User: A lone tryptophan sits among arginines at this site on holo-[acyl-carrier-protein] synthase from Desulfomonile tiedjei. How do mutations in a 67-residue minibinder fare against it?

Target: MILGIGVDLVPVARMKRVLRSRWADRFVSRVFLPEEIVHCKSAPDPAQSYAARFAAKEAMAKALGTGFTRGVGPGNILVAGSEASRPEIILTGRVSELAKDMQIRSIHVSLSHTQETAAAFVVVETV

Starting binder: QVYVPPTVLSVPGEAMIMIDDGEVGVLLDDSEDEDPDAELLSYEVTDDGVTITLEVDGETRTFYHAF

Co-folded model of the target and the binder:
Amino acid sequence: MILGIGVDLVPVARMKRVLRSRWADRFVSRVFLPEEIVHCKSAPDPAQSYAARFAAKEAMAKALGTGFTRGVGPGNILVAGSEASRPEIILTGRVSELAKDMQIRSIHVSLSHTQETAAAFVVVETV
Amino acid sequence: QVYVPPTVLSVPGEAMIMIDDGEVGVLLDDSEDEDPDAELLSYEVTDDGVTITLEVDGETRTFYHAF
């Protein structure tokens, strides 16, 4: 049974602006886990890779109905894998506990992009 | 309800907003300024979203992030 659905679009140009701003280091460290950072830095277009993962985290937070509030933070939503493989969302910390309380069984994520926009779609299933 | 301040807010078509340790950063989609002066004026979380009001370069701006 579908419990929630989230979709999000992130402009690659906006991500590029964030990554060249004085906030870049704080944004990256607060939003992404180390393995995501390693992957994105090695990608052919790092900003696009960051934008895709940020979109996935936002889509997941929307599927939960919280956004990045009430203890749901992007640092607890890991987007594992690469653009060339089937990505997977892994929840940690407070978000993992919330998912257990909601009886979440399955999390599905799909990523897509153009040169200008990264998109993510998340479906959350229960029982 | 326990208040939890946001660390990152993406406002579609308008801005990226970051709040960290009481400091505010904003990038407006309609501006070339990559480091505008920003101050948090108000922040409200409801069941449906977040409303944030900033002073950006002396001008009051209100943003809404829907869940």

Expert: The complexes are computer models, so every outcome is a prediction rather than a measurement. The binder's strands cover the target's Val18, Trp23, Phe27 and Phe54, while its acidic residues meet the surrounding arginines. Each trial is compared with the parent sequence, the best design so far.

User: What does V50W do?

Expert: It is predicted to be tolerated, with no advantage, so the parent sequence stays. Val50, on strand 5, only grazes the target's Thr69, and tryptophan finds no stable partner.

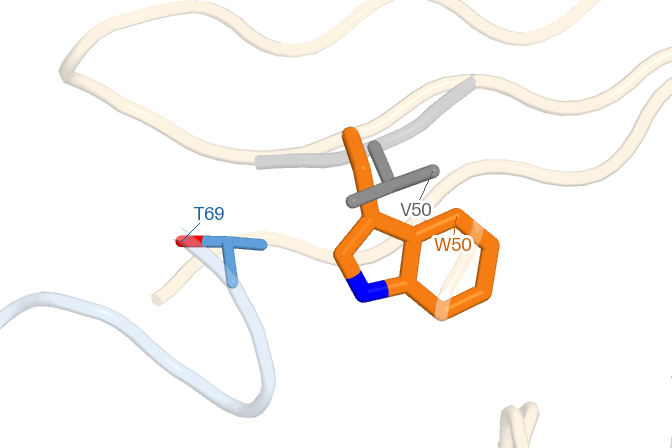
V50W near the target's Thr69, with the old side chain gray, the new one orange and target residues blue. Here and below, any dashes link polar atoms that lie close in one sampled model; a bond that most other predictions lack is treated as absent in the text.

User: And G13R/E14L?

Expert: The pair is predicted to be severely damaging, leaving no reliable binding pose. Both original residues brush the target's Arg14. Adding a positive charge and removing a negative one there may cause repulsion, though neither mutation is isolated.

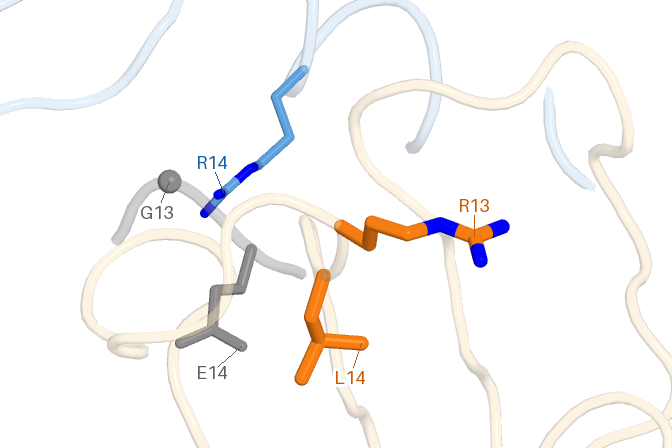
G13R/E14L overlaid on the parent pose, near the target's Arg14.

User: What about V11W/M18K?

Expert: Predicted binding is greatly diminished, and the model cannot place the binder confidently. In the parent, Val11's backbone hydrogen-bonds to the target's Arg14, and Met18 rests against the target's Trp23, Arg26, Phe27 and Arg30. Lysine probably suits that aromatic, positive patch poorly, but the bulky tryptophan could also be responsible.

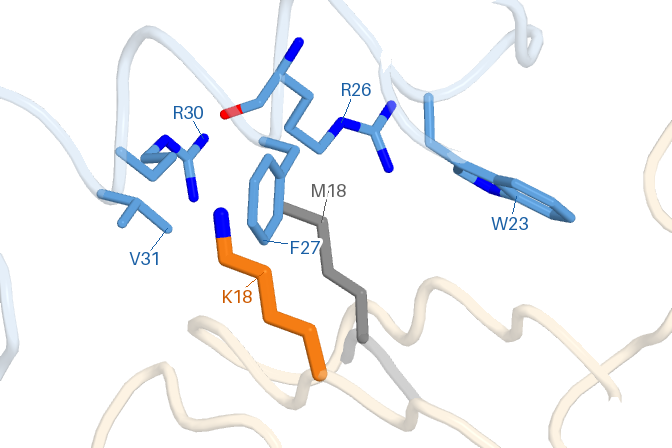
M18K among the target's Trp23, Arg26, Phe27, Arg30 and Val31.

User: How does G25M/T46F fare?

Expert: It is level by the score and is not kept. Methionine on strand 3 reaches the target's Trp23 and Arg26, where glycine offered almost nothing. Phe46 retains threonine's backbone hydrogen bond to the target's Arg70, but the binder's Asp47 loses its salt bridge there, possibly offsetting a gain.

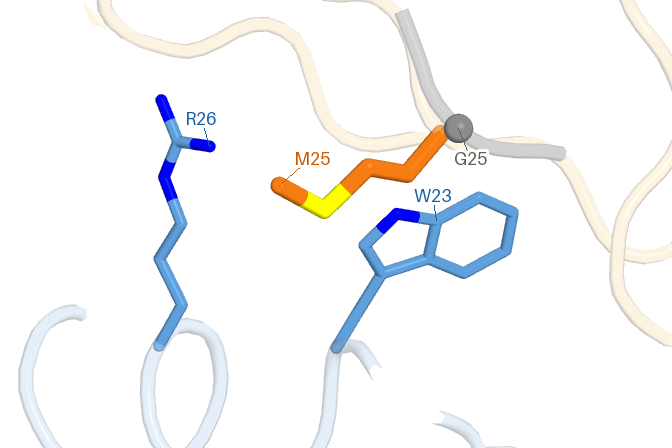
G25M beside the target's Trp23 and Arg26.

User: What happens with H65K?

Expert: It is predicted to boost binding and joins the parent sequence. His65, on strand 6, hardly reaches the target's Glu58. Lysine is longer and reliably positive, and it forms a salt bridge that plausibly explains the gain. The binder's Met16 also picks up the target's Phe27.

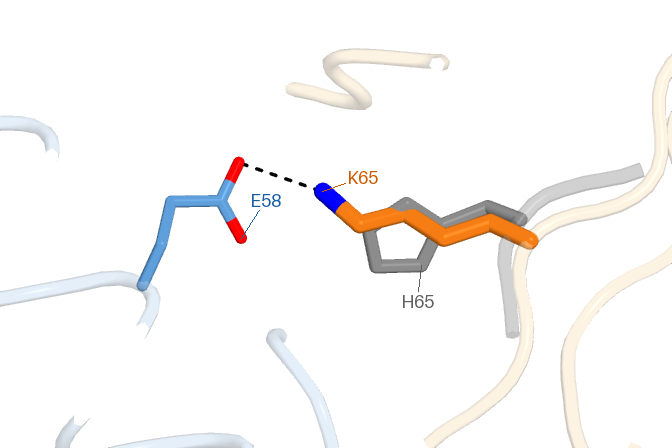
H65K beside the target's Glu58.

User: And P6N?

Expert: The predictions rate it as tolerated, and the parent sequence stands. Asparagine leans on the target's Arg30, whereas the loop proline had no lasting contact, but this brings no evident benefit.

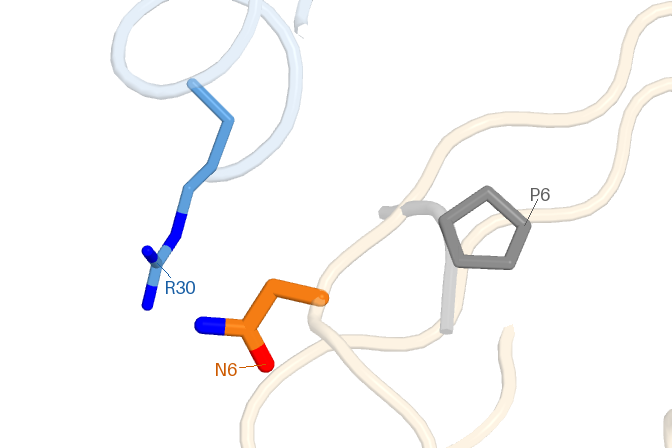
P6N near the target's Arg30, with the old binder overlaid on the new pose.

User: What about G13Q/E23D?

Expert: This pair is also predicted to be tolerated and is not adopted. Gln13, like glycine, merely skims the target's Arg14. Asp23 preserves glutamate's salt bridges to the target's Arg22 and Arg26 and touches its Trp23, suggesting that a shorter acid suffices.

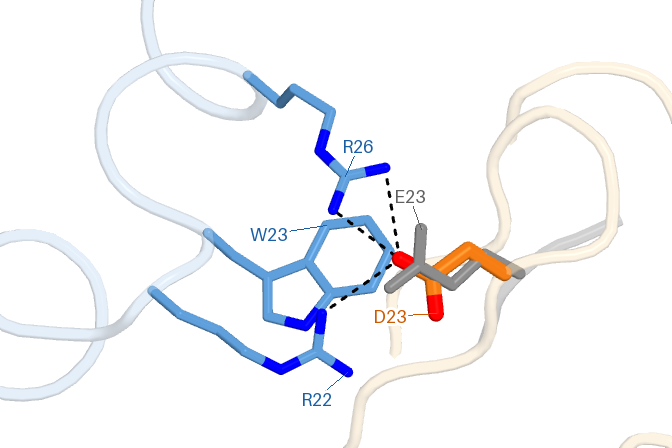
E23D with the target's Arg22, Trp23 and Arg26.

User: How does V26S/S31A do?

Expert: It is far inferior by the score, with no dependable pose. Val26 has little contact with the target's Trp23, and Ser31 bonds to the target's Arg17 through its backbone, which alanine also has. These contacts leave the result unexplained; strand 3 or the following loop may be destabilized.

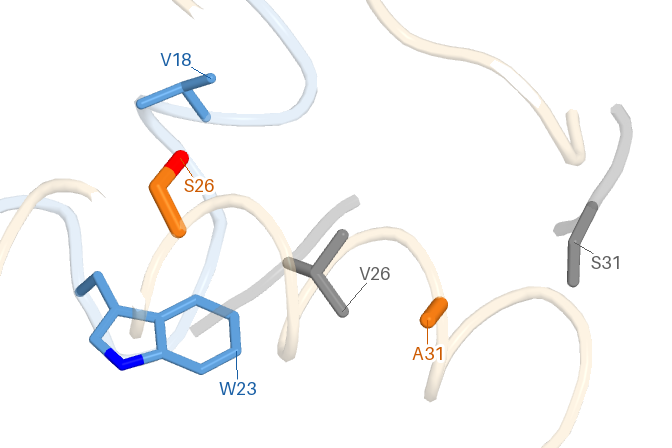
V26S/S31A overlaid on the parent pose, with the target's Val18 and Trp23.

User: And E23G/V50E?

Expert: Severe damage is predicted, and no convincing complex emerges. Glycine removes the acid that pairs with the target's Arg22 and Arg26, while glutamate puts a charge at a strand position that may support the binder's fold. Either could be the cause.

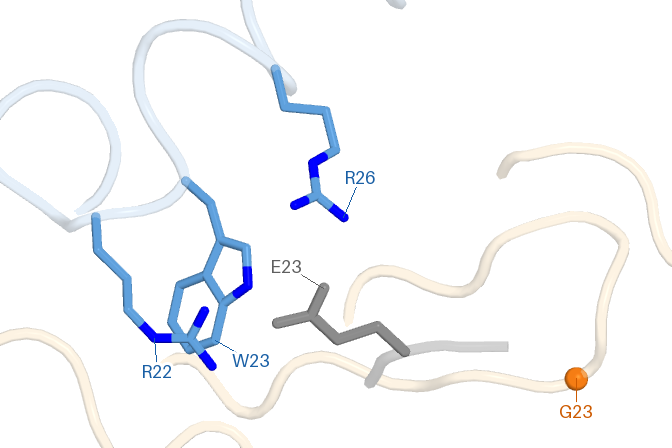
E23G overlaid on the parent pose, with the target's Arg22, Trp23 and Arg26.

User: What does D21E/G25F do?

Expert: It is predicted to be advantageous, and both mutations enter the parent sequence alongside H65K. Asp21 had no steady partner, but the longer glutamate forms a salt bridge with the target's Arg26. Phe25 fills the space above glycine, lying against the target's Trp23 and Arg26, both good partners for an aromatic ring.

The binder's N-terminal loop also engages: Val4's backbone bonds to the target's Arg30, and Pro5 meets the target's Gly71 and Gly73. Neither mutation can take sole credit.

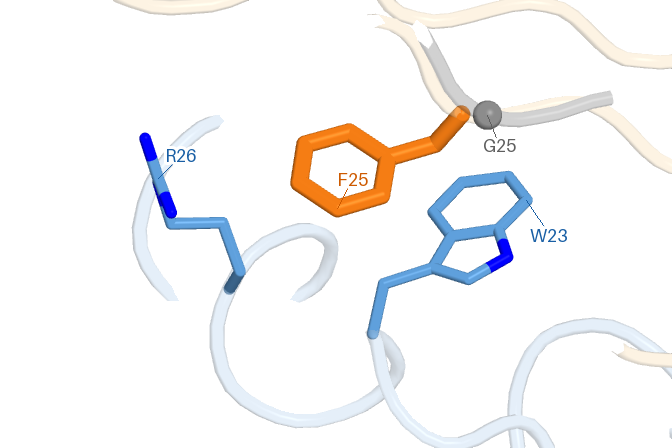
G25F beside the target's Trp23 and Arg26.

User: What about E23L/L27R?

Expert: The pair is predicted to diminish binding. Leu23 gives up the salt bridge to the target's Arg26. Leu27 lay against the target's Arg17, Val18 and Trp23; arginine keeps only the Arg17 contact and brings positive charge close to that residue and the target's Arg20. Both changes plausibly contribute.

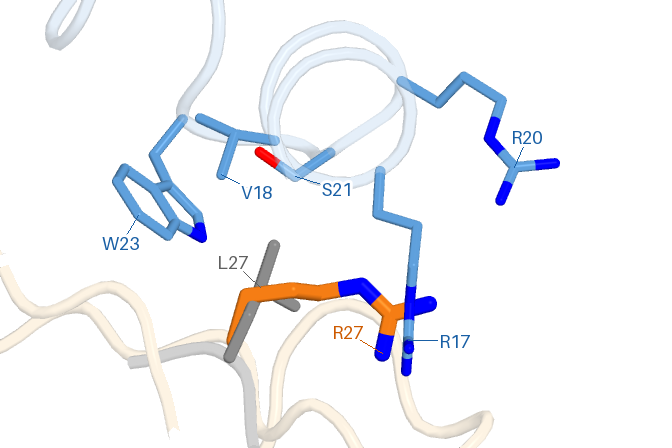
L27R near the target's Arg17, Val18, Arg20 and Trp23.

User: And E32L?

Expert: It is inferior by the score. Either side chain at this loop position only grazes the target's Arg17, yet the binder's Val4 and Pro5 lose their contacts. Direct contacts give no explanation, though glutamate may attract the positive surface from a distance.

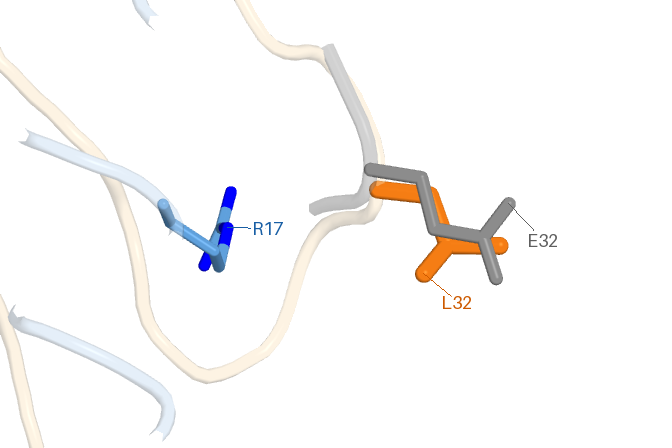
E32L near the target's Arg17.

User: How does E34Y fare?

Expert: A damaging effect is predicted. Glu34 forms a salt bridge with the target's Arg20, while tyrosine holds on to nothing, suggesting that this loop needs the charge. The binder's Val4 and Pro5 contacts also disappear, and new salt bridges elsewhere do not compensate.

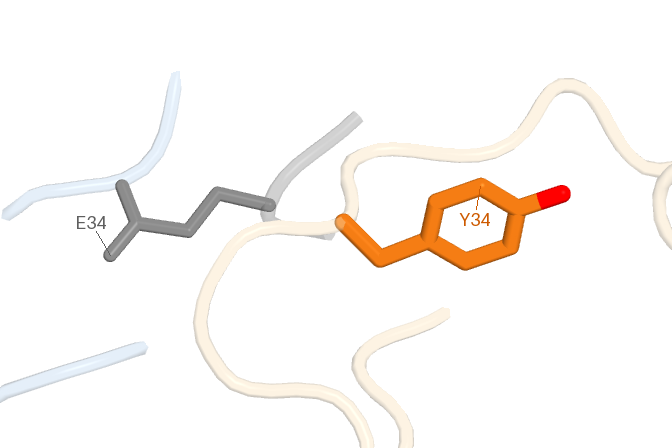
E34Y with the old binder overlaid on the new pose and no target residue close enough to draw.

User: What happens with F25L/E32T?

Expert: Predicted binding is diminished. Leucine keeps phenylalanine's contact with the target's Trp23 but misses its Arg26. Thr32 remains marginal to the target's Arg17, and the binder's Val4 and Pro5 again disengage. Since replacing Glu32 alone is already unfavorable, the lost ring may not be to blame.

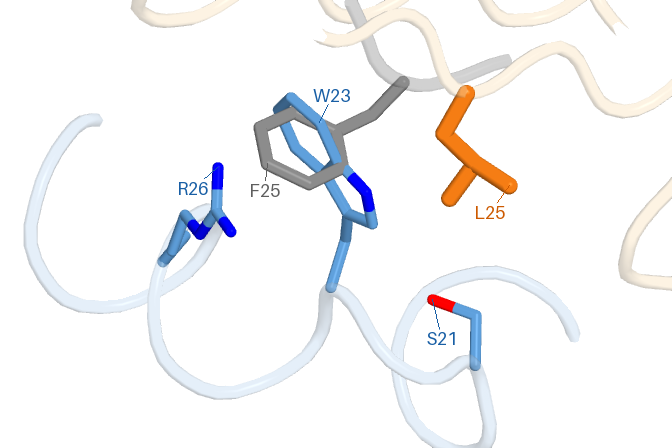
F25L with the target's Ser21, Trp23 and Arg26.

User: And E32Y?

Expert: It is predicted to be damaging. Tyrosine, like glutamate, scarcely meets the target's Arg17, and the same N-terminal contacts vanish. Every replacement tried here removes a negative charge, which fits an electrostatic role without proving one.

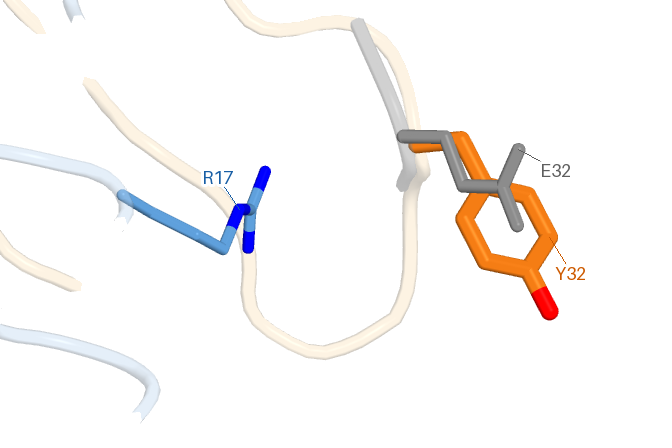
E32Y near the target's Arg17.

User: What about Y3W/S10R?

Expert: By the score, the pair is inferior. Tyr3 hydrogen-bonds to and rests on the target's Arg30, whereas tryptophan finds no steady contact, and the binder's Val4 and Pro5 also let go. On strand 1, arginine trades serine's hydrogen bond to the target's Arg14 for salt bridges with the target's Asp8 and Glu58, still touching its Phe54. New salt bridges thus do not guarantee a better design, although the two mutations' effects cannot be separated.

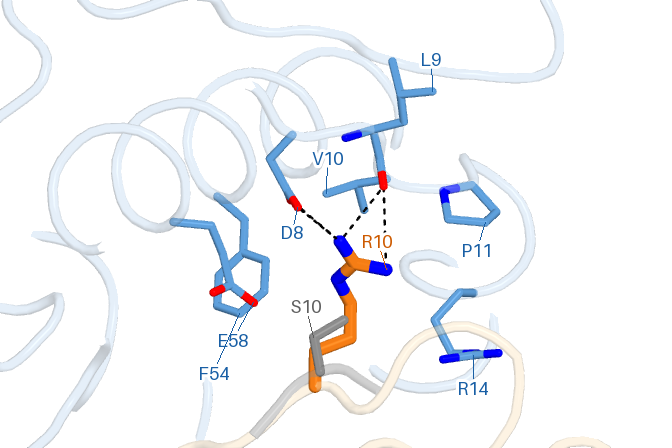
S10R with the target's Asp8, Leu9, Val10, Arg14, Phe54 and Glu58.

User: Which design is best overall?

Expert: The one carrying D21E/G25F/H65K, which is far superior to the start by the score and has a confidently modeled interface.

Final binder: QVYVPPTVLSVPGEAMIMIDEGEVFVLLDDSEDEDPDAELLSYEVTDDGVTITLEVDGETRTFYKAF

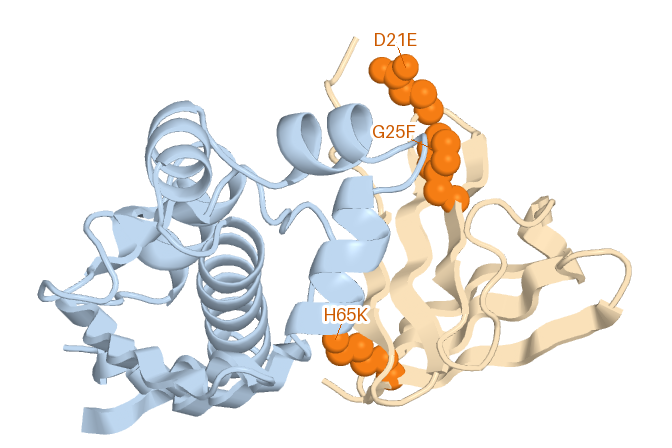
The final complex, with the target pale blue, the binder pale orange and side chains differing from the start as orange spheres.

User: What does this target want from a binder?

Expert: The predictions favor a nonpolar center ringed by acids. The binder's Val8, Met16, Met18, Phe25 and Leu27 cover the target's Val18, Trp23, Phe27 and Phe54, while the binder's Phe67 rests on the target loop around Thr69.

Acids at binder positions 20, 21, 23, 29, 34 and 35 pair with the target's arginines, and Glu32 is favored despite its minimal contact. Positive charge suits position 65, opposite the target's Glu58. Backbone hydrogen bonds to the target's Arg14, Arg17 and Arg30 complete the interface.

The predictions argue against removing those acids or disturbing the N-terminal loop. They also disfavor positive residues at binder positions 13, 18 and 27, near the target's arginines, although that evidence comes only from paired mutations.